Client: A phenylalanine sits beside a methionine on a loop of my target, a yeast Rho GDP-dissociation inhibitor. How does my 69-residue minibinder meet that site?

The target: MTVSEVHPDFEIVGVYVNVEGKEPIFHDRTIVPLPALHFQIPEKSKYFLTLKFKVKNRTLKDLKYKQVVKAAGITVKSRECAIGPEFAPIEESDDTVYTAEFPEDVTPGGFMIRGKYNASSTYYAGDEALLEGPWTLEITKK

The starting binder: QPLSREERRRIRDILNRPGRSDPEKREALESLIERYLANGGRITPEDAAALPEEQLEDFLAFVRWLFRQ

Consultant: Every structure and binding outcome here is a computed prediction, not a measurement. On the binder's second helix, K25, L29 and L32 cover the target's F111, M112 and I113. On its fourth, D58 forms a salt bridge with target K44, while F62, W65, L66 and F67 lie against a largely hydrophobic surface. Just beyond, binder R68 pairs with target D105.

Client: If L29V is made, does binding suffer?

Consultant: No, it is predicted to hold steady, so the start remains the running best. Leucine reaches target M112 and I113, whereas the shorter valine keeps only M112. The pose shifts and binder F59 replaces L32 against that methionine, which may compensate.

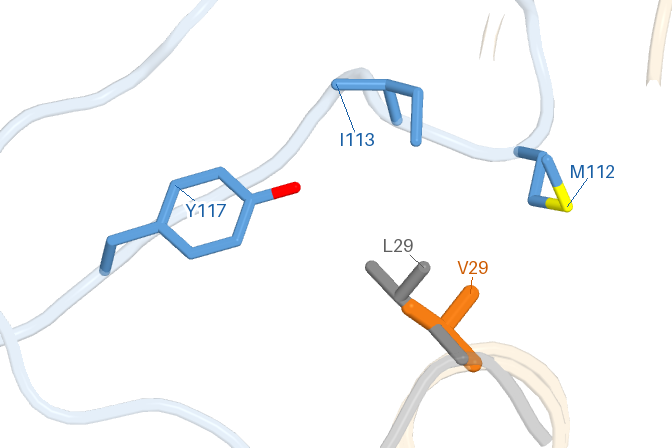
L29V beside target M112, I113 and Y117, with the old side chain gray, the new one orange and target residues blue. Here and below, any dashes link polar atoms that lie close in one sampled model; the text goes by what most predictions agree on, which may be fewer bonds.

Client: What is your verdict on F59Q: a help, a hindrance or neither?

Consultant: A large hindrance, as modelled. This fourth-helix phenylalanine only grazes target M112 and I113, yet with glutamine the binder has no reliable placement. Such light contacts don't explain that; perhaps the ring supports the binder's own core.

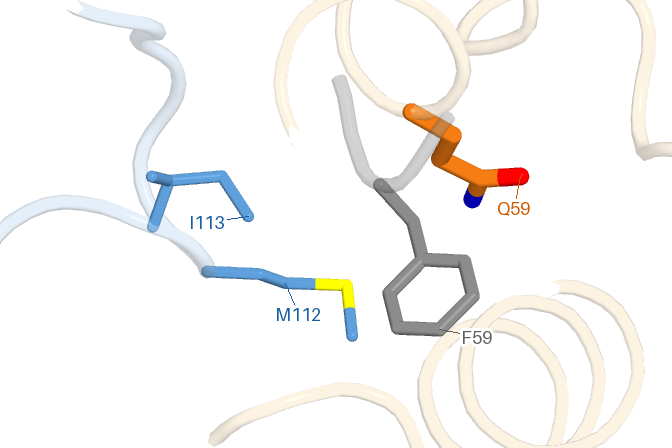
F59Q near target M112 and I113.

Client: True or false: F59K/F62I/F67V changes binding very little.

Consultant: False; predicted binding deteriorates sharply, and no dependable pose emerges. Besides F59, the binder loses the F62 ring from target P108, I113 and Y117, and the F67 ring from V76 and K77. Losing so much aromatic surface is plausibly costly, but no single mutation can be blamed.

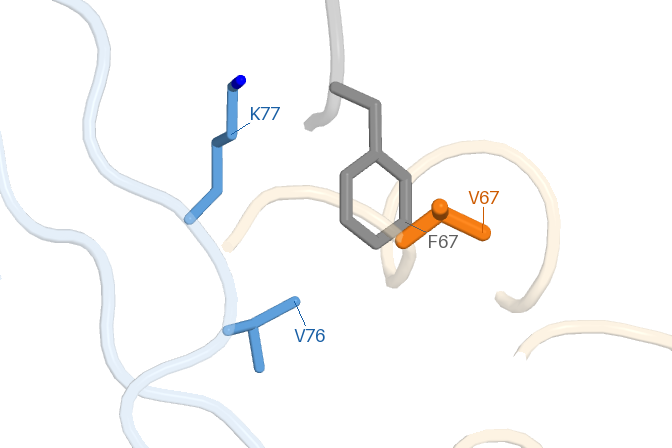
F67V by target V76 and K77, with the variant laid onto the earlier pose.

Client: Is binding preserved in the L29P design?

Consultant: No, it is predicted to fall. Proline only brushes target M112 and I113, where leucine rests firmly. The pose moves, and binder K25 loses target F111 and M112, though binder R26 and Q55 pick them up. Since valine is tolerated here, proline's tendency to distort helices is a likely cause.

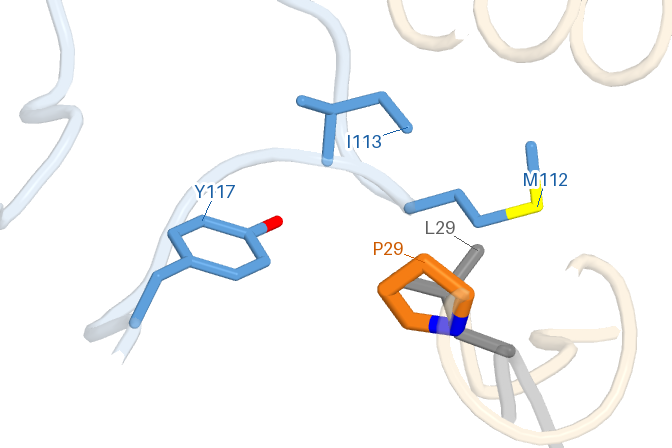
L29P with target M112, I113 and Y117.

Client: Does L15Y/R20F/R26E gain affinity?

Consultant: No, computed affinity drops greatly. The new rings, on the binder's first helix and the following loop, both reach target F111 and M112, where the old residues make no lasting contact. E26 loses arginine's faint contact with target R114, K116 and Y117. The binder sits differently, so the rings may draw it into a poorer arrangement.

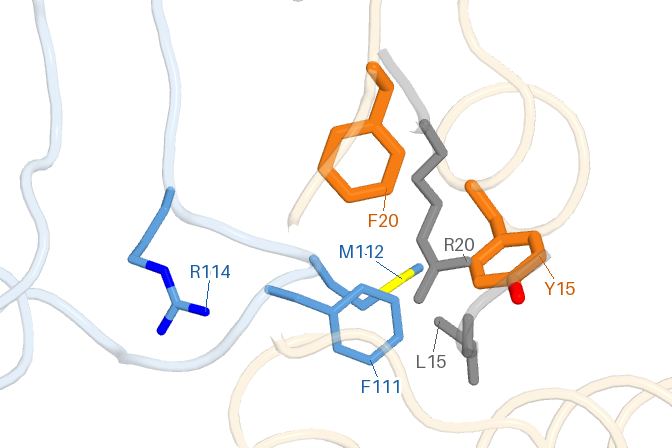
L15Y and R20F near target F111, M112 and R114, with the old binder laid onto the new pose.

Client: After L37V, does the binder hold on more or less tightly?

Consultant: Apparently neither; modelled binding looks unchanged, and the start stays the running best. Neither side chain at this second-helix position steadily meets the target. Binder L32 slips off target M112 without evident cost.

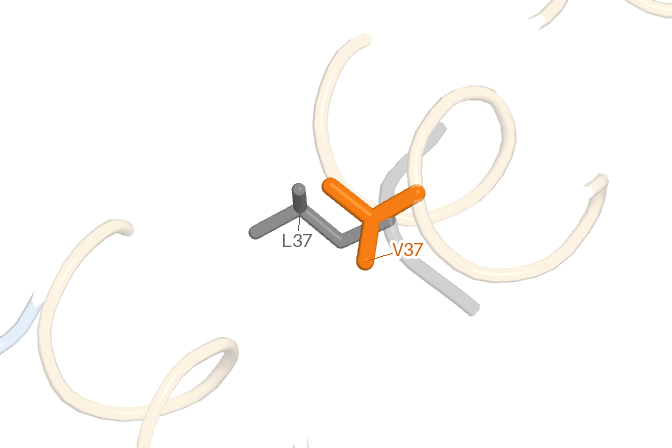
L37V, with no target residue close enough to draw.

Client: Would binding suffer with S31I?

Consultant: No, it is predicted to improve, making this the running best. Neither residue has a stable target contact, so the effect seems indirect. The pose shifts: binder L66 gains target V76, while L29 loses I113 and R68 stops resting on R79. Isoleucine may steady the second helix, but the contacts don't settle it.

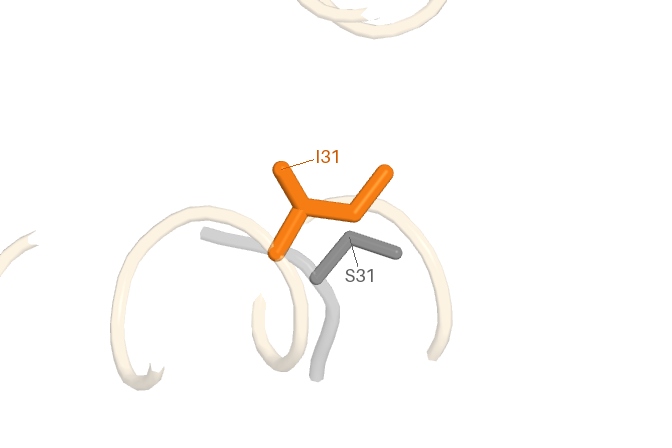
S31I, with no target residue within drawing range.

Client: On top of S31I, is K25S/L29Q/F67Y a help, a hindrance or neither?

Consultant: A hindrance, the prediction says. S25 still meets target F111, and Y67 keeps V76 and K77. Q29 trades leucine's packing against target M112 and Y117 for hydrogen bonds to the former's backbone and to the tyrosine. Those may not repay the cost of taking an amide out of water, though that mutation isn't isolated.

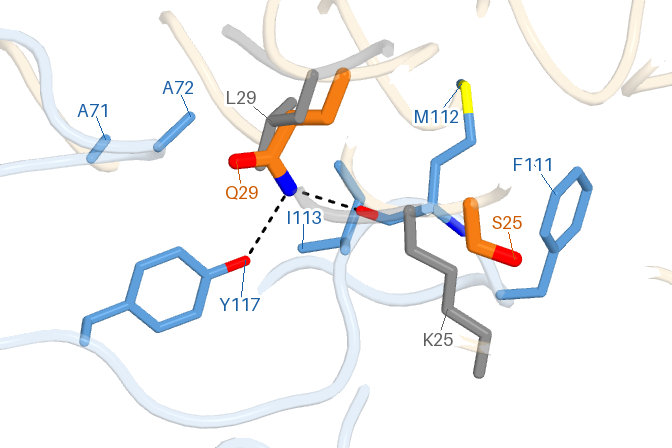
L29Q and K25S among target F111, M112, I113 and Y117.

Client: True or false: I14V/R20A/A28V makes little difference against the running best.

Consultant: False; predicted binding improves, and all three join S31I in the running best. In the binder's loop, A20 settles against target F111, which arginine doesn't steadily reach. V14 and V28 merely skim target F111 and M112 respectively, like their predecessors. A small nonpolar group may suit the phenyl ring better than a long charged one, but the credit belongs to the set.

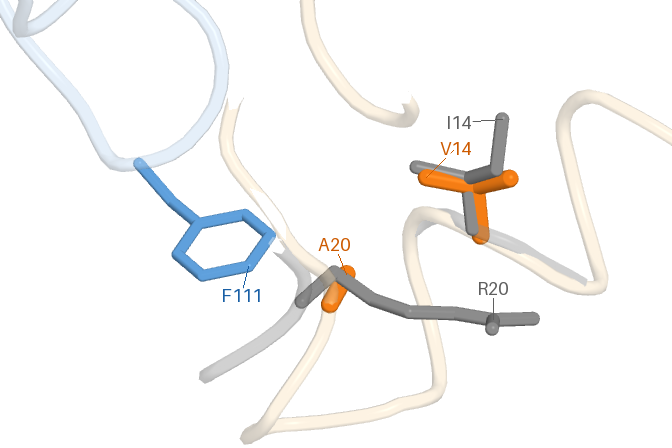
R20A and I14V beside target F111.

Client: Does the D22A/I33V/E34R design preserve binding?

Consultant: No, modelled binding is much reduced. Along the second helix, R34 loses glutamate's packing against target I74, V33 loses a light touch on A71, and position 22 stays out of contact. Binder L32 also leaves target M112, while Q55 gains F111. The helix's grip seems loosened, though which mutation matters is unclear.

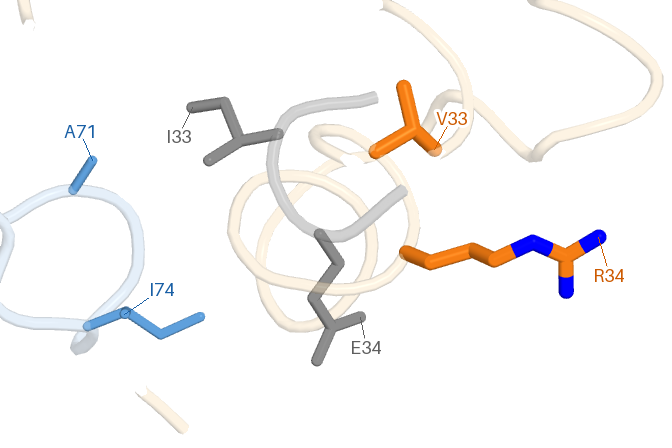
I33V and E34R near target A71 and I74.

Client: Is E34R/D58L/F62Y a gain in affinity?

Consultant: No, expected affinity falls steeply. This time R34 keeps target I74, and Y62 retains phenylalanine's partners. L58, however, gives up the salt bridge with target K44 and moves from G109 to G110. The lost charge pair could hurt, as could a hydroxyl in a hydrophobic patch or the charge reversal at 34.

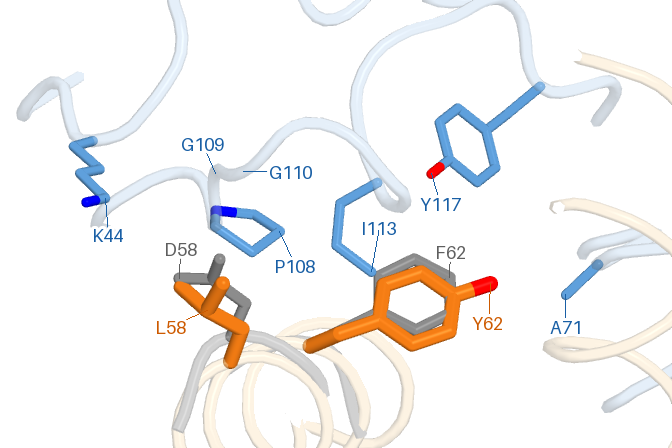
F62Y and D58L with target K44, P108, G109, G110, I113 and Y117.

Client: With K25R, is binding tighter or looser?

Consultant: Neither, by the prediction, so lysine stays. Arginine still lies against target F111 and adds hydrogen bonds to the backbone of F111 and R114. Binder R26 and R68 also gain bonds to target Y117 and Y47, respectively. Such bonds compete with water, which may be why they bring no clear benefit.

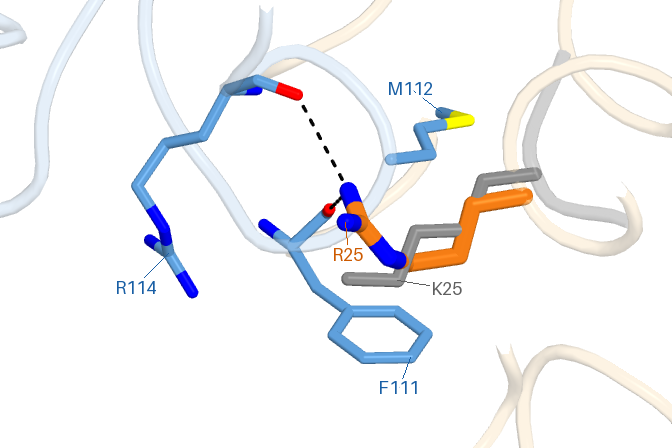
K25R beside target F111, M112 and R114.

Client: If P18N/V28T/D58I is made, does binding suffer?

Consultant: Yes, severely in the prediction, which cannot place the binder with confidence. P18 and V28 only graze target F111 and M112 beforehand, whereas D58 pairs with K44, something isoleucine cannot do. That again suggests the salt bridge matters, although the two polar replacements may contribute.

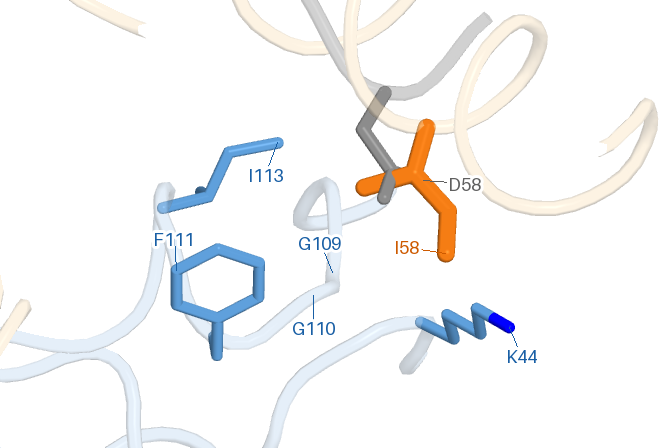
D58I near target K44, G109 and G110.

Client: Your verdict on R26V/L29A/D58S: help, hindrance or neither?

Consultant: A major predicted hindrance, with no trustworthy pose. In the running best, R26 rests on target A72 and bonds to the K116 backbone, L29 covers M112, I113 and Y117, and D58 pairs with K44. Shortening all three probably weakens several anchors at once.

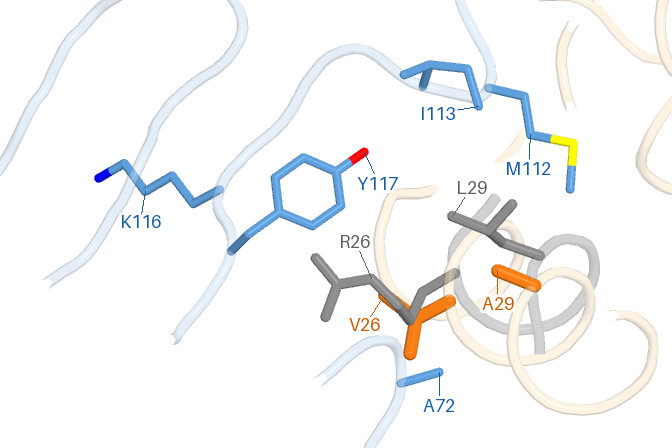
R26V and L29A with target A72, M112, I113, K116 and Y117.

Client: True or false: I33E/F62V/W65L leaves binding much the same.

Consultant: False; computed binding is far weaker. W65 bonds to target Y47 and fits against P108, L137 and I139, while leucine holds none of them. The binder adopts another pose, with V62 leaving the target's P108 patch for M112, and position 33 moving from near A71 to F111. The large rings plausibly fix its orientation, though the added charge could also unsettle it.

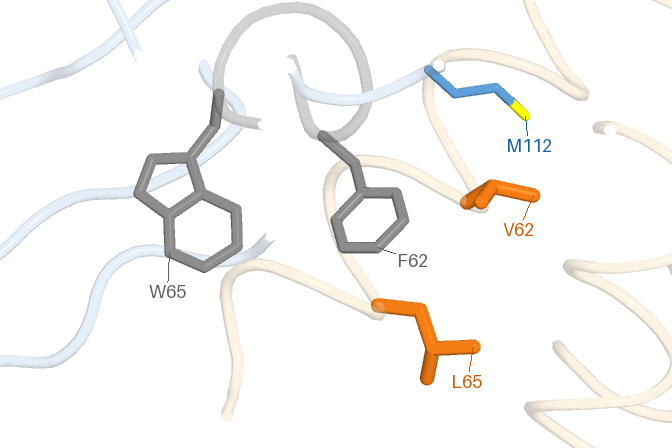
W65L and F62V with target M112, the old binder laid onto the new pose.

Client: Is binding preserved with R26P?

Consultant: No, it is reduced in the model. Proline loses arginine's hydrogen bond to the target's K116 backbone and scarcely reaches A72. It may also strain the second helix. A new bond from binder K25 to the backbone of target R114 apparently doesn't compensate.

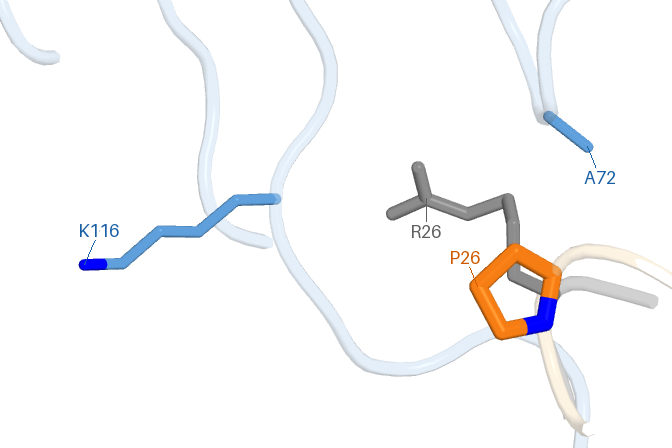
R26P near target A72 and K116.

Client: Does L37V raise affinity when made on the present running best?

Consultant: No, predicted affinity is about the same, and leucine stays. Valine just brushes target V76, where leucine has no steady contact, and binder R26 gains a hydrogen bond to target Y117. As before, the position seems peripheral.

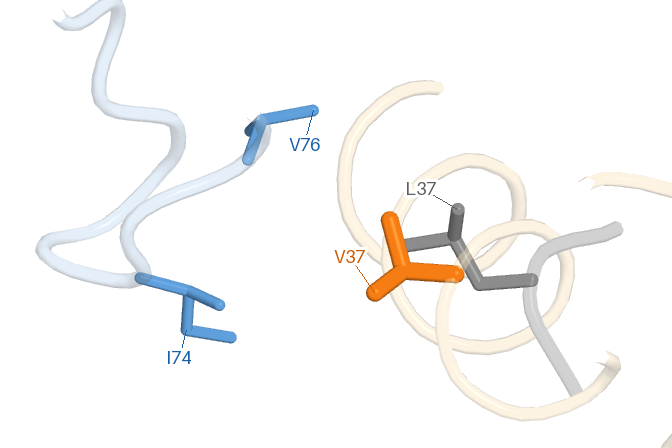
L37V near target I74 and V76.

Client: Which design is best overall?

Consultant: The one carrying I14V/R20A/A28V/S31I, which is predicted to bind far better than the start and has a confidently modelled interface.

Its sequence: QPLSREERRRIRDVLNRPGASDPEKREVLEILIERYLANGGRITPEDAAALPEEQLEDFLAFVRWLFRQ

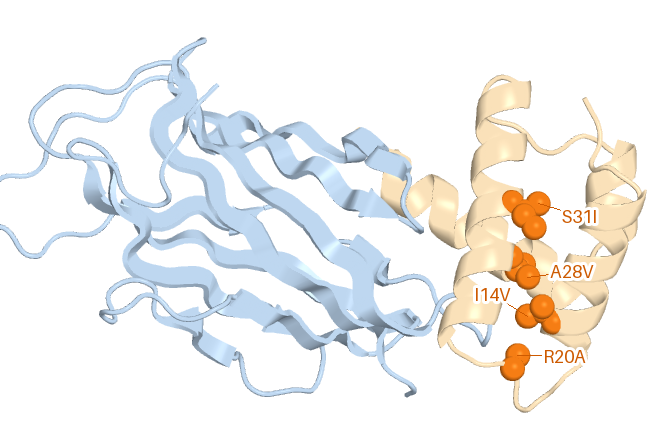
The whole final complex, with the target pale blue, the binder pale orange and side chains that differ from the start as orange spheres.

Client: So what does this target want from a binder?

Consultant: The predictions favor nonpolar cover for the target's F111, M112 and I113, supplied by binder L15, A20, L29 and L32. Position 29 accepts valine too, and 25 takes lysine or arginine. They also favor arginine at 26, reaching the target's K116 backbone, and hydrophobic residues at 31 and 59, despite little or no direct contact.

On the fourth helix, the favored design sets aromatic F62 and W65 around target P108, L66 and F67 against V69 and V76, and acidic D58 opposite K44. Binder E34 on target I74 and R68 on D105 complete the interface. Support for these is less direct, since they change only in combination or not at all.

The predictions argue against proline at 26 or 29, a polar residue at 59, and combinations that shrink the aromatic anchors, remove the acid at 58, reverse the charge at 34 or add bulky rings at 15 and 20. Extra hydrogen bonds alone are no assurance of better predicted binding.